Designing a binder around an exposed phenylalanine on a thioredoxin-family protein

The most distinctive residue of this site is a phenylalanine on a surface strand of the target, an oily aromatic patch with a leucine-bearing helix on one side and loops rich in acidic residues on the other. The target is a thioredoxin family protein from Burkholderiales, and the sequence used here may be one domain of it. Proteins of this family typically carry out thiol-disulfide chemistry. The binder is a minibinder of 70 residues. Every structure and every outcome below is computed, and none has been measured.

Target sequence: MLVACLCAGWCRVCDGYHEVFAALREQHPDWRFVWVDIEDDAELVDDLEVETFPTLLVGRGRELLFIGPLTPQLATAQRLLTSLQDAADPPAEAGPAAKALLARLQSSC

Starting design: RRRYRERLSPEEIKELRKRVEEAYEVIKKRYGNDPDLQLALLYSRISQGISSEVRKYFIEFLEDFLEEQQ

Predicted structure:
Amino acid sequence: MLVACLCAGWCRVCDGYHEVFAALREQHPDWRFVWVDIEDDAELVDDLEVETFPTLLVGRGRELLFIGPLTPQLATAQRLLTSLQDAADPPAEAGPAAKALLARLQSSC
Amino acid sequence: RRRYRERLSPEEIKELRKRVEEAYEVIKKRYGNDPDLQLALLYSRISQGISSEVRKYFIEFLEDFLEEQQ
Repeated sequence: MLVACLCAGWCRVCDGYHEVFAALREQHPDWRFVWVDIEDDAELVDDLEVETFPTLLVGRGRELLFIGPLTPQLATAQRLLTSLQDAADPPAEAGPAAKALLARLQSSC
Repeated sequence: RRRYRERLSPEEIKELRKRVEEAYEVIKKRYGNDPDLQLALLYSRISQGISSEVRKYFIEFLEDFLEEQQ
């Protein structure tokens, strides 16, 4: 699984995901946890419009499972990720920009 | 927090509500009744199929919708 936090350097709420990702990495050493800064990594984000920060993007390979806001709390993130592993229900109208970002993230590793 | 009522047309609100109601039934059955998780999953399911102008107010809309369900 790949989990990306889409954020900006000025977003103080996003700072909470540093600790959440550190804990999740210990629980899932085989998963990829990526920080994506919309300003520093603008070429990677490309034309994806992100309306709020933090925004989480979750993929299984090139399958987009989730893109949306999530409070930077470990228990909430754990429940989301477990739910996505067990019964993925991808966005009904997954946008091409979000799928392209996931594809670029998978290719860059 | 109630800006979507002023910024979105009644037709946009009606369409958005219809989409959210349909998705809510699926999410409630599959993922349980955690409001924080429901908000995240509803947003994820619908946000990529609506315009960026509507999406700017979508979180406010979802918060109101979920309060009505509680």

The phenylalanine is the target's Phe66. In the starting design, the binder's helix 3 covers it with Ala40, Leu41 and Ser44, while Leu37 and Leu41 reach Leu80 on the target's helix. Around this oily center, binder Asp34 pairs with the target's Arg79, Arg30 and Arg45 pair with Asp89, and Arg55 on helix 4 pairs with Glu49 and Glu51. Each design below changes two binder residues of the incumbent, the best design so far.

The first design carries L37A on helix 3 and I59T on helix 4. Together they are predicted to be deleterious, so the incumbent stays. Leu37 packs against the target's Leu80, and Ile59 against Thr52 and Pro69. The model finds no reliable placement for either new residue. Both mutations shrink or remove oily surface, which probably costs packing, but the pair can't be split.

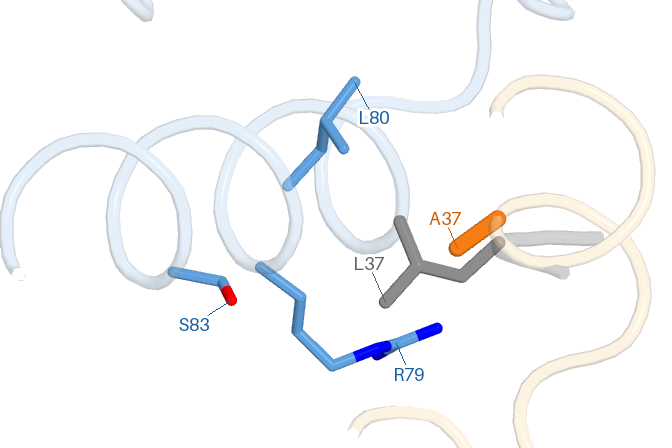
Close-up of L37A, with the old side chain in gray, the new one in orange, and the target's Arg79, Leu80 and Ser83 in blue. Only one of the repeated predictions is pictured each time, with dashes for its possible hydrogen bonds; the text goes by what most predictions agree on, which may be fewer bonds.

Next come Y31R on helix 2 and Y43A on helix 3. Predicted binding is greatly reduced, and neither mutation is kept. Tyr31 packs on the target's Ser83, Ala87 and Asp89 and hydrogen-bonds to the backbone of the latter two, while Tyr43 covers Gly68 and Pro69. Neither replacement has a dependable modelled position. Both changes give up an aromatic ring, a likely reason for the drop, though the share of each is unknown.

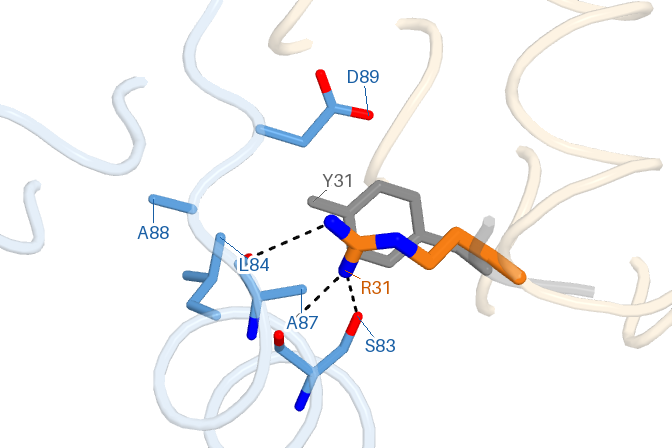
Close-up of Y31R near the target's Ser83, Leu84, Ala87, Ala88 and Asp89.

The next design pairs R45Y with Q48N, both on helix 3. The change is predicted to be neutral, and the incumbent is retained. Arg45 gives up its salt bridge with the target's Asp89 and a backbone-to-backbone hydrogen bond with Ala92, but Tyr45 packs on Pro91 and Ala92. Asn48 trades Gln48's packing on Ile67 for hydrogen bonds to the backbone of Glu93 and Gly95. Ser52 also loses its hydrogen bond to Glu49. The new contacts may roughly offset the lost ones.

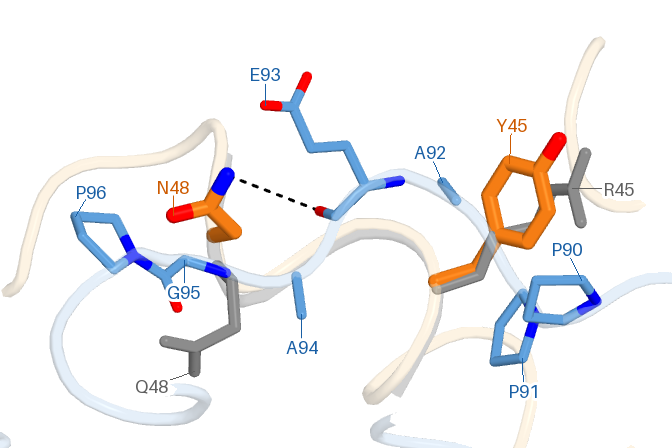
Close-up of R45Y and Q48N beside the target's loop from Pro90 to Pro96.

A40K on helix 3 is then combined with S52A on helix 4. This design is expected to hurt binding, and it is set aside. Ala40 sits against the target's Phe66, and Ser52 hydrogen-bonds to Glu49; neither new residue is placed with confidence. A charged lysine is probably a poor neighbor for an oily ring, although the loss of the serine hydroxyl could also contribute.

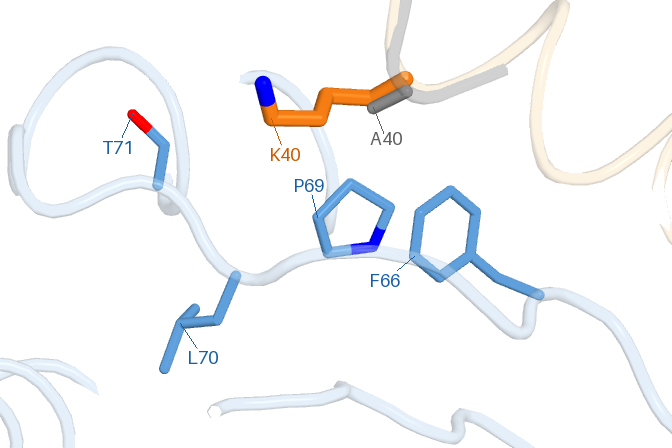
Close-up of A40K near the target's Phe66, Pro69, Leu70 and Thr71.

L41F and L42T sit side by side on helix 3. Predicted binding is improved, and both mutations are carried forward. Leu41 touches the target's Phe66 and Leu80; Phe41 keeps both and adds Ser83 and Leu84. Residue 42 has no steady contact with the target before or after. Tyr31 gains a hydrogen bond to Ser83, while Arg55 loses its salt bridge with Glu49. The larger, aromatic side chain at 41 plausibly fills the oily pocket better, but L42T was not tested separately.

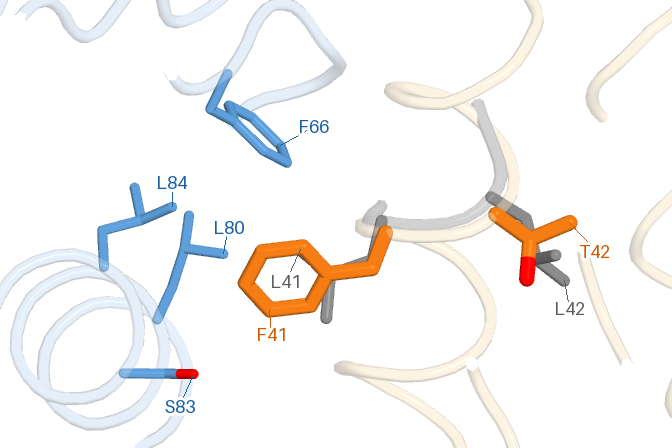
Close-up of L41F and L42T near the target's Phe66, Leu80, Ser83 and Leu84.

With Phe41 now in the incumbent, the next mutations are F41W and S44P, again on helix 3. They are predicted to be strongly deleterious, and the incumbent stands. Phe41 has the broad contacts just described, while Ser44 touches Phe66 and hydrogen-bonds to the backbone of the target's Ile67. The variant's pose is too uncertain to read new contacts from. Proline tends to disrupt helices, which may explain much of the loss, but the bulk of tryptophan could matter too.

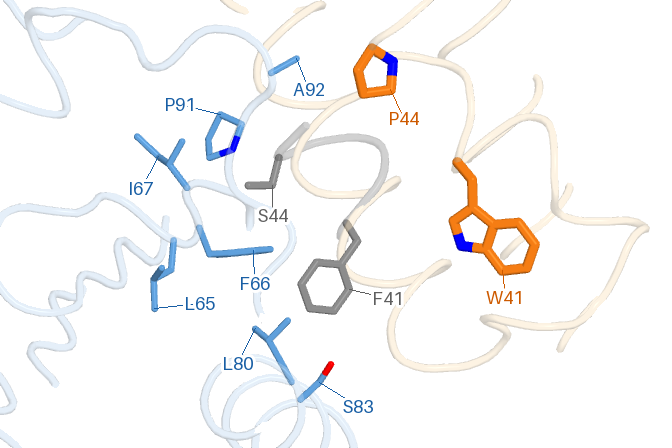
Close-up of F41W and S44P, laid onto the earlier design's pose, near the target's Phe66, Ile67, Leu80 and Ser83.

S44Q is tried together with K56R on helix 4. The pair is predicted to be deleterious and is not kept. Gln44 retains the contact with Phe66 and the hydrogen bond to the backbone of Ile67, and even adds Ala92. Residue 56 only grazes the target's Glu51 either way. Arg55 regains its salt bridge with Glu49, yet Tyr31 and Phe41 no longer pack on Ser83, and Arg45 loses its backbone hydrogen bond with Ala92. Glutamine's greater size may disturb its surroundings.

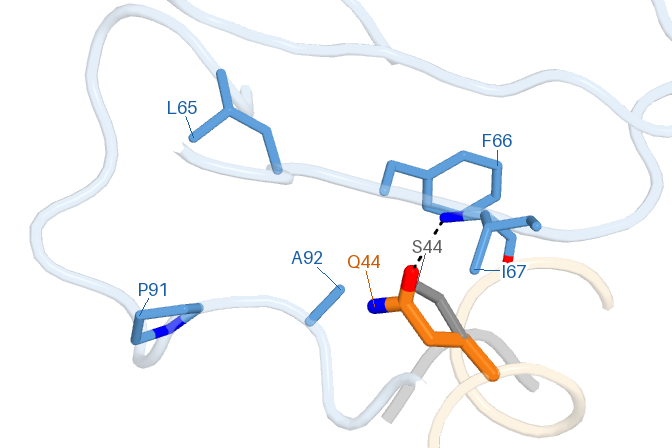
Close-up of S44Q near the target's Leu65, Phe66, Ile67, Pro91 and Ala92.

The following design holds F41Y and R55H. Predicted binding is reduced, so Phe41 and Arg55 remain. Tyr41 keeps every contact of Phe41 and gains a hydrogen bond to the target's Ser83. On helix 4, His55 still packs on Glu51 but loses the salt bridge that Arg55 makes there. Weaker charge pairing at 55 is a reasonable suspect, though a cost from the added hydroxyl at 41 can't be excluded.

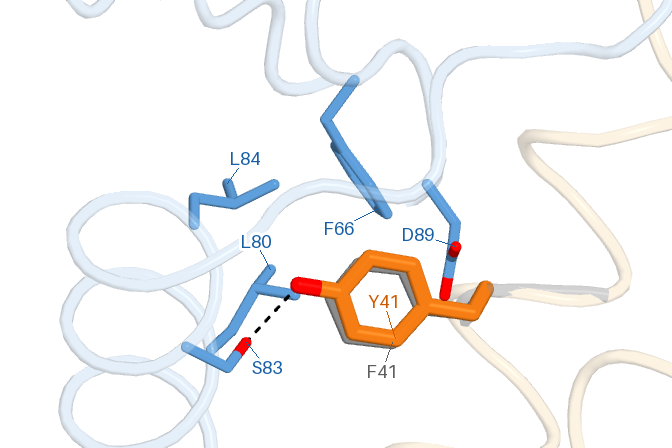
Close-up of F41Y near the target's Phe66, Leu80, Ser83, Leu84 and Asp89.

R1Q, in the loop at the start of the chain, is combined with Y31H on helix 2. The two are predicted to be beneficial, and both join the incumbent. Residue 1 has no steady contact with the target. His31 keeps Tyr31's hydrogen bond to Ser83 but not its packing there. Elsewhere, Arg55 regains its salt bridge with Glu49, and Arg45 loses its backbone hydrogen bond with Ala92. These mixed changes don't clearly explain the gain.

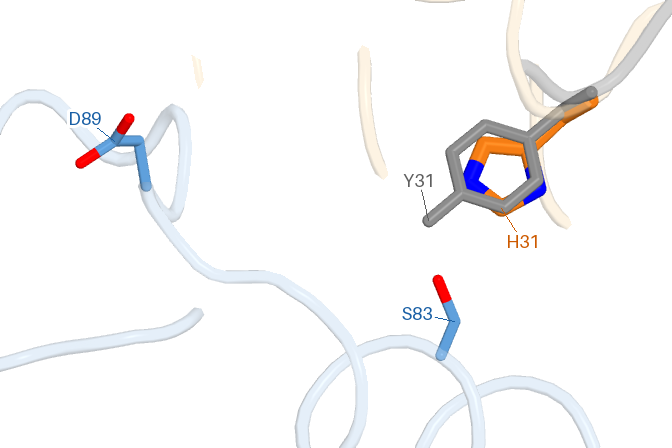
Close-up of Y31H near the target's Ser83 and Asp89.

Now D34E, in the loop before helix 3, comes with R55P on helix 4. The result is a large predicted loss, and neither is adopted. Asp34 forms a salt bridge with the target's Arg79, and Arg55 forms salt bridges with Glu49 and Glu51. No trustworthy pose emerges for the replacements. Glutamate preserves the charge at 34, whereas proline removes it at 55, so the second change is the likelier culprit, without being proven so.

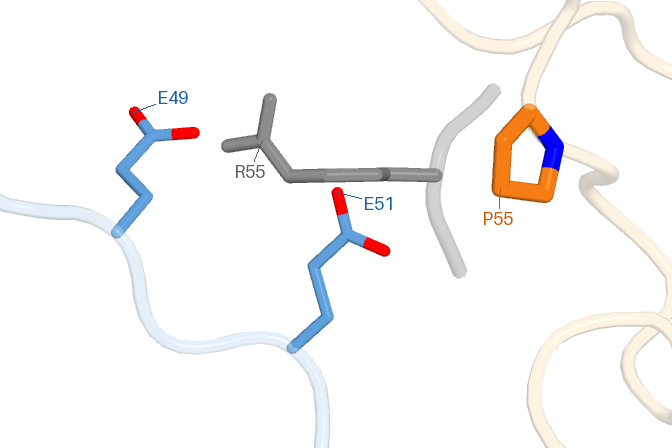
Close-up of R55P near the target's Glu49 and Glu51.

R7K on helix 1 and E12Q on helix 2 form the next design. It is predicted to be neutral, and the incumbent is unchanged. Neither position has steady contact with the target, before or after, which probably explains why little happens.

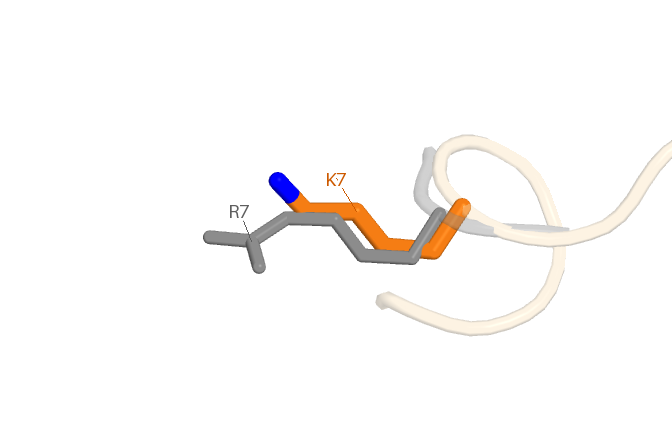
Close-up of R7K, where no target residue is close enough to be drawn.

D36E, on helix 3, is paired with I50L in a loop. Predicted binding is improved, and both are carried forward. Asp36 forms a salt bridge with the target's Arg79; Glu36 keeps it and also packs on and hydrogen-bonds to Thr76. Residue 50 makes no steady target contact. Elsewhere, Arg19 gains a salt bridge with Glu93, while Ser52 loses a hydrogen bond to Glu51. Glutamate's longer side chain likely provides the extra reach, though I50L may contribute indirectly.

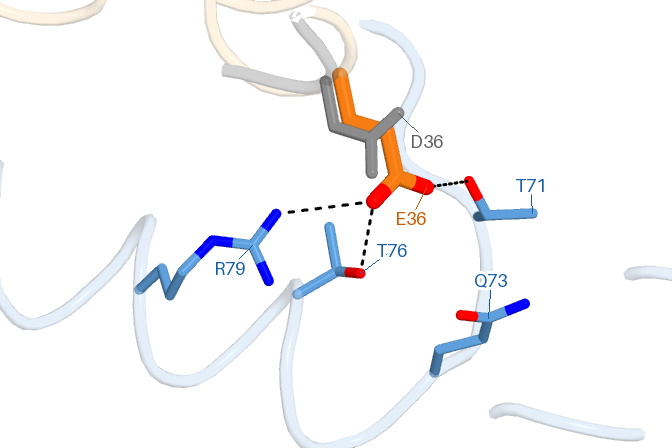
Close-up of D36E near the target's Thr71, Gln73, Thr76 and Arg79.

I27V on helix 2 and S47G on helix 3 follow. They are expected to help, and both are kept. Residue 27 has no steady target contact, and Ser47 merely brushes Ile67, a touch that glycine gives up. Ile46 now packs on the target's Glu93, and Ser52 regains its hydrogen bond to Glu51, but Arg30 loses its salt bridge with Asp89. The contacts alone leave the improvement unexplained.

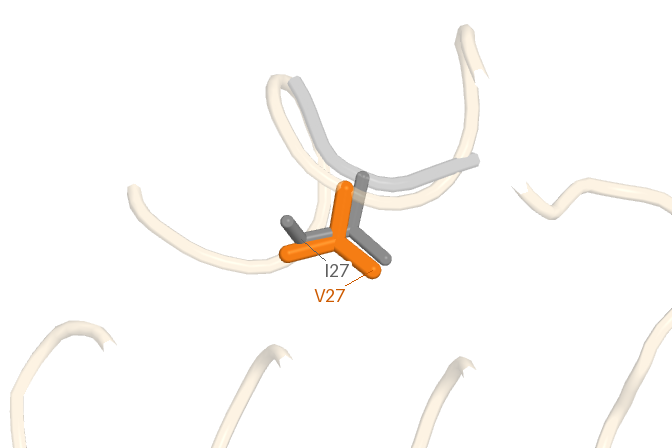
Close-up of I27V, where no target residue is close enough to be drawn.

Another design brings together L37V and S52G. Predicted binding is greatly reduced, and the incumbent holds. Leu37 packs on the target's Arg79 and Leu80, but Val37 only grazes Thr76. Gly52 loses Ser52's hydrogen bonds to Glu49 and Glu51. Glu36 also loses its salt bridge with Arg79 and its hydrogen bond to Thr76, despite new contacts from Arg30 and His31. Valine's smaller side chain probably can't fill leucine's place, with the missing serine perhaps adding to the damage.

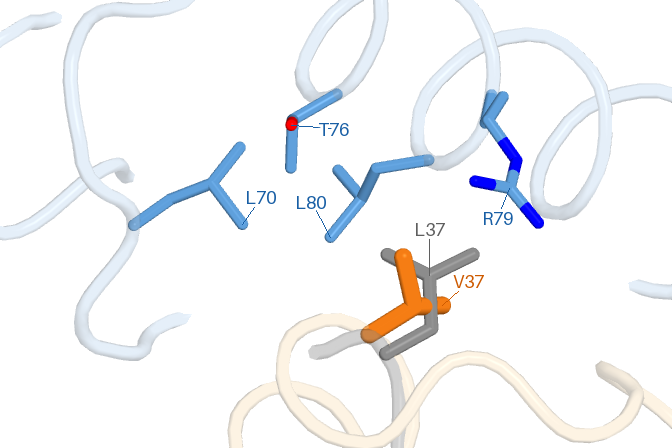
Close-up of L37V near the target's Leu70, Thr76, Arg79 and Leu80.

S44K and S52P are next. They are predicted to be strongly deleterious, and neither is retained. Lys44 looks busy: it pairs with the target's Asp89, hydrogen-bonds to the backbone of Leu65 and Pro90, and packs on Phe66 and Ala92. Yet Pro52 loses the hydrogen bonds to Glu49 and Glu51, Arg19 loses its salt bridge with Glu93, and Glu36 loses its contacts with Thr76 and Arg79. The new contacts evidently don't compensate in the model. Losing the polar hydroxyl at 52 may be part of the reason.

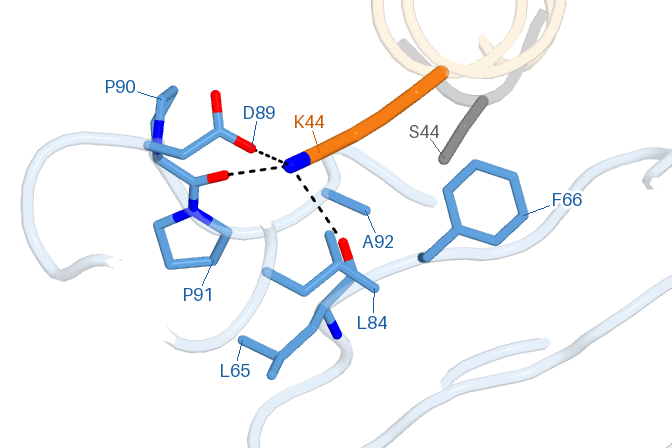
Close-up of S44K near the target's Leu65, Phe66, Leu84 and Asp89 to Ala92.

Finally for comparison with the incumbent, E12Q returns, this time with R30K on helix 2. Predicted binding is unchanged, and neither mutation is adopted. Lys30 keeps Arg30's hydrogen bond to the side chain of Ser83 and adds others to the backbone of Ser83 and Ala87, while Glu36 loses one to Thr71. Both side chains at 30 are positively charged, which may be why they are interchangeable here.

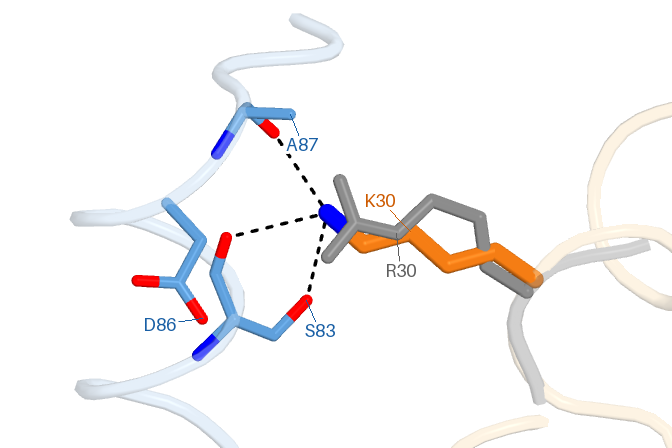
Close-up of R30K near the target's Ser83, Asp86 and Ala87.

The overall best is therefore the design that took on I27V and S47G. It also carries R1Q, Y31H, D36E, L41F, L42T and I50L, and its predicted binding is greatly improved over the starting design.

Best design: QRRYRERLSPEEIKELRKRVEEAYEVVKKRHGNDPELQLAFTYSRIGQGLSSEVRKYFIEFLEDFLEEQQ

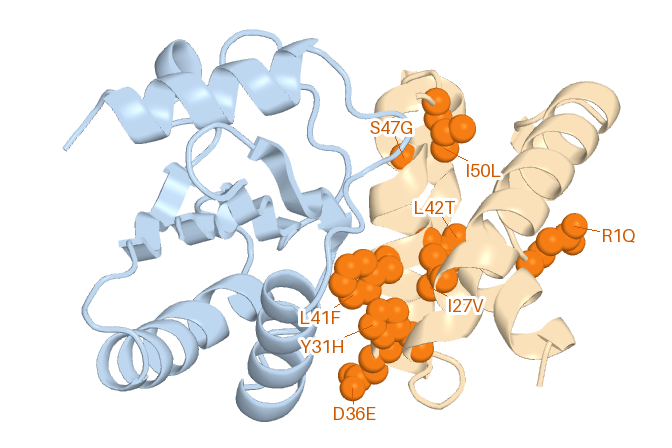
The whole final complex, with the target in pale blue, the binder in pale orange, and the side chains that differ from the start as orange spheres.

What does this target want from a binder? The predictions favor an oily center on helix 3. Position 41 favors phenylalanine against Phe66, Leu80, Ser83 and Leu84; leucine, tyrosine and tryptophan all fare worse, though always with a second mutation alongside. Position 37 favors leucine over alanine or valine, and position 40 seems to need something small and uncharged against Phe66. Tyr43 is best kept over Gly68 and Pro69. Position 44 favors serine: glutamine, lysine and proline all come with losses.

Around that center, charge and polarity should match the target. Glu36 suits Arg79 and Thr76, Arg55 suits Glu49 and Glu51, and Ser52 appears worth keeping for its hydrogen bonds to those glutamates. Position 31 accepts histidine in an improved design, while arginine appears in a much poorer one. Position 30 tolerates arginine or lysine, and positions 45 and 48 accept at least one joint replacement.

The predictions advise against proline at 44, 52 or 55, lysine facing Phe66 at 40, and trimming Leu37. Because mutations came in pairs, these remain leanings rather than isolated effects. New contacts alone are also a poor guide, as Lys44 shows.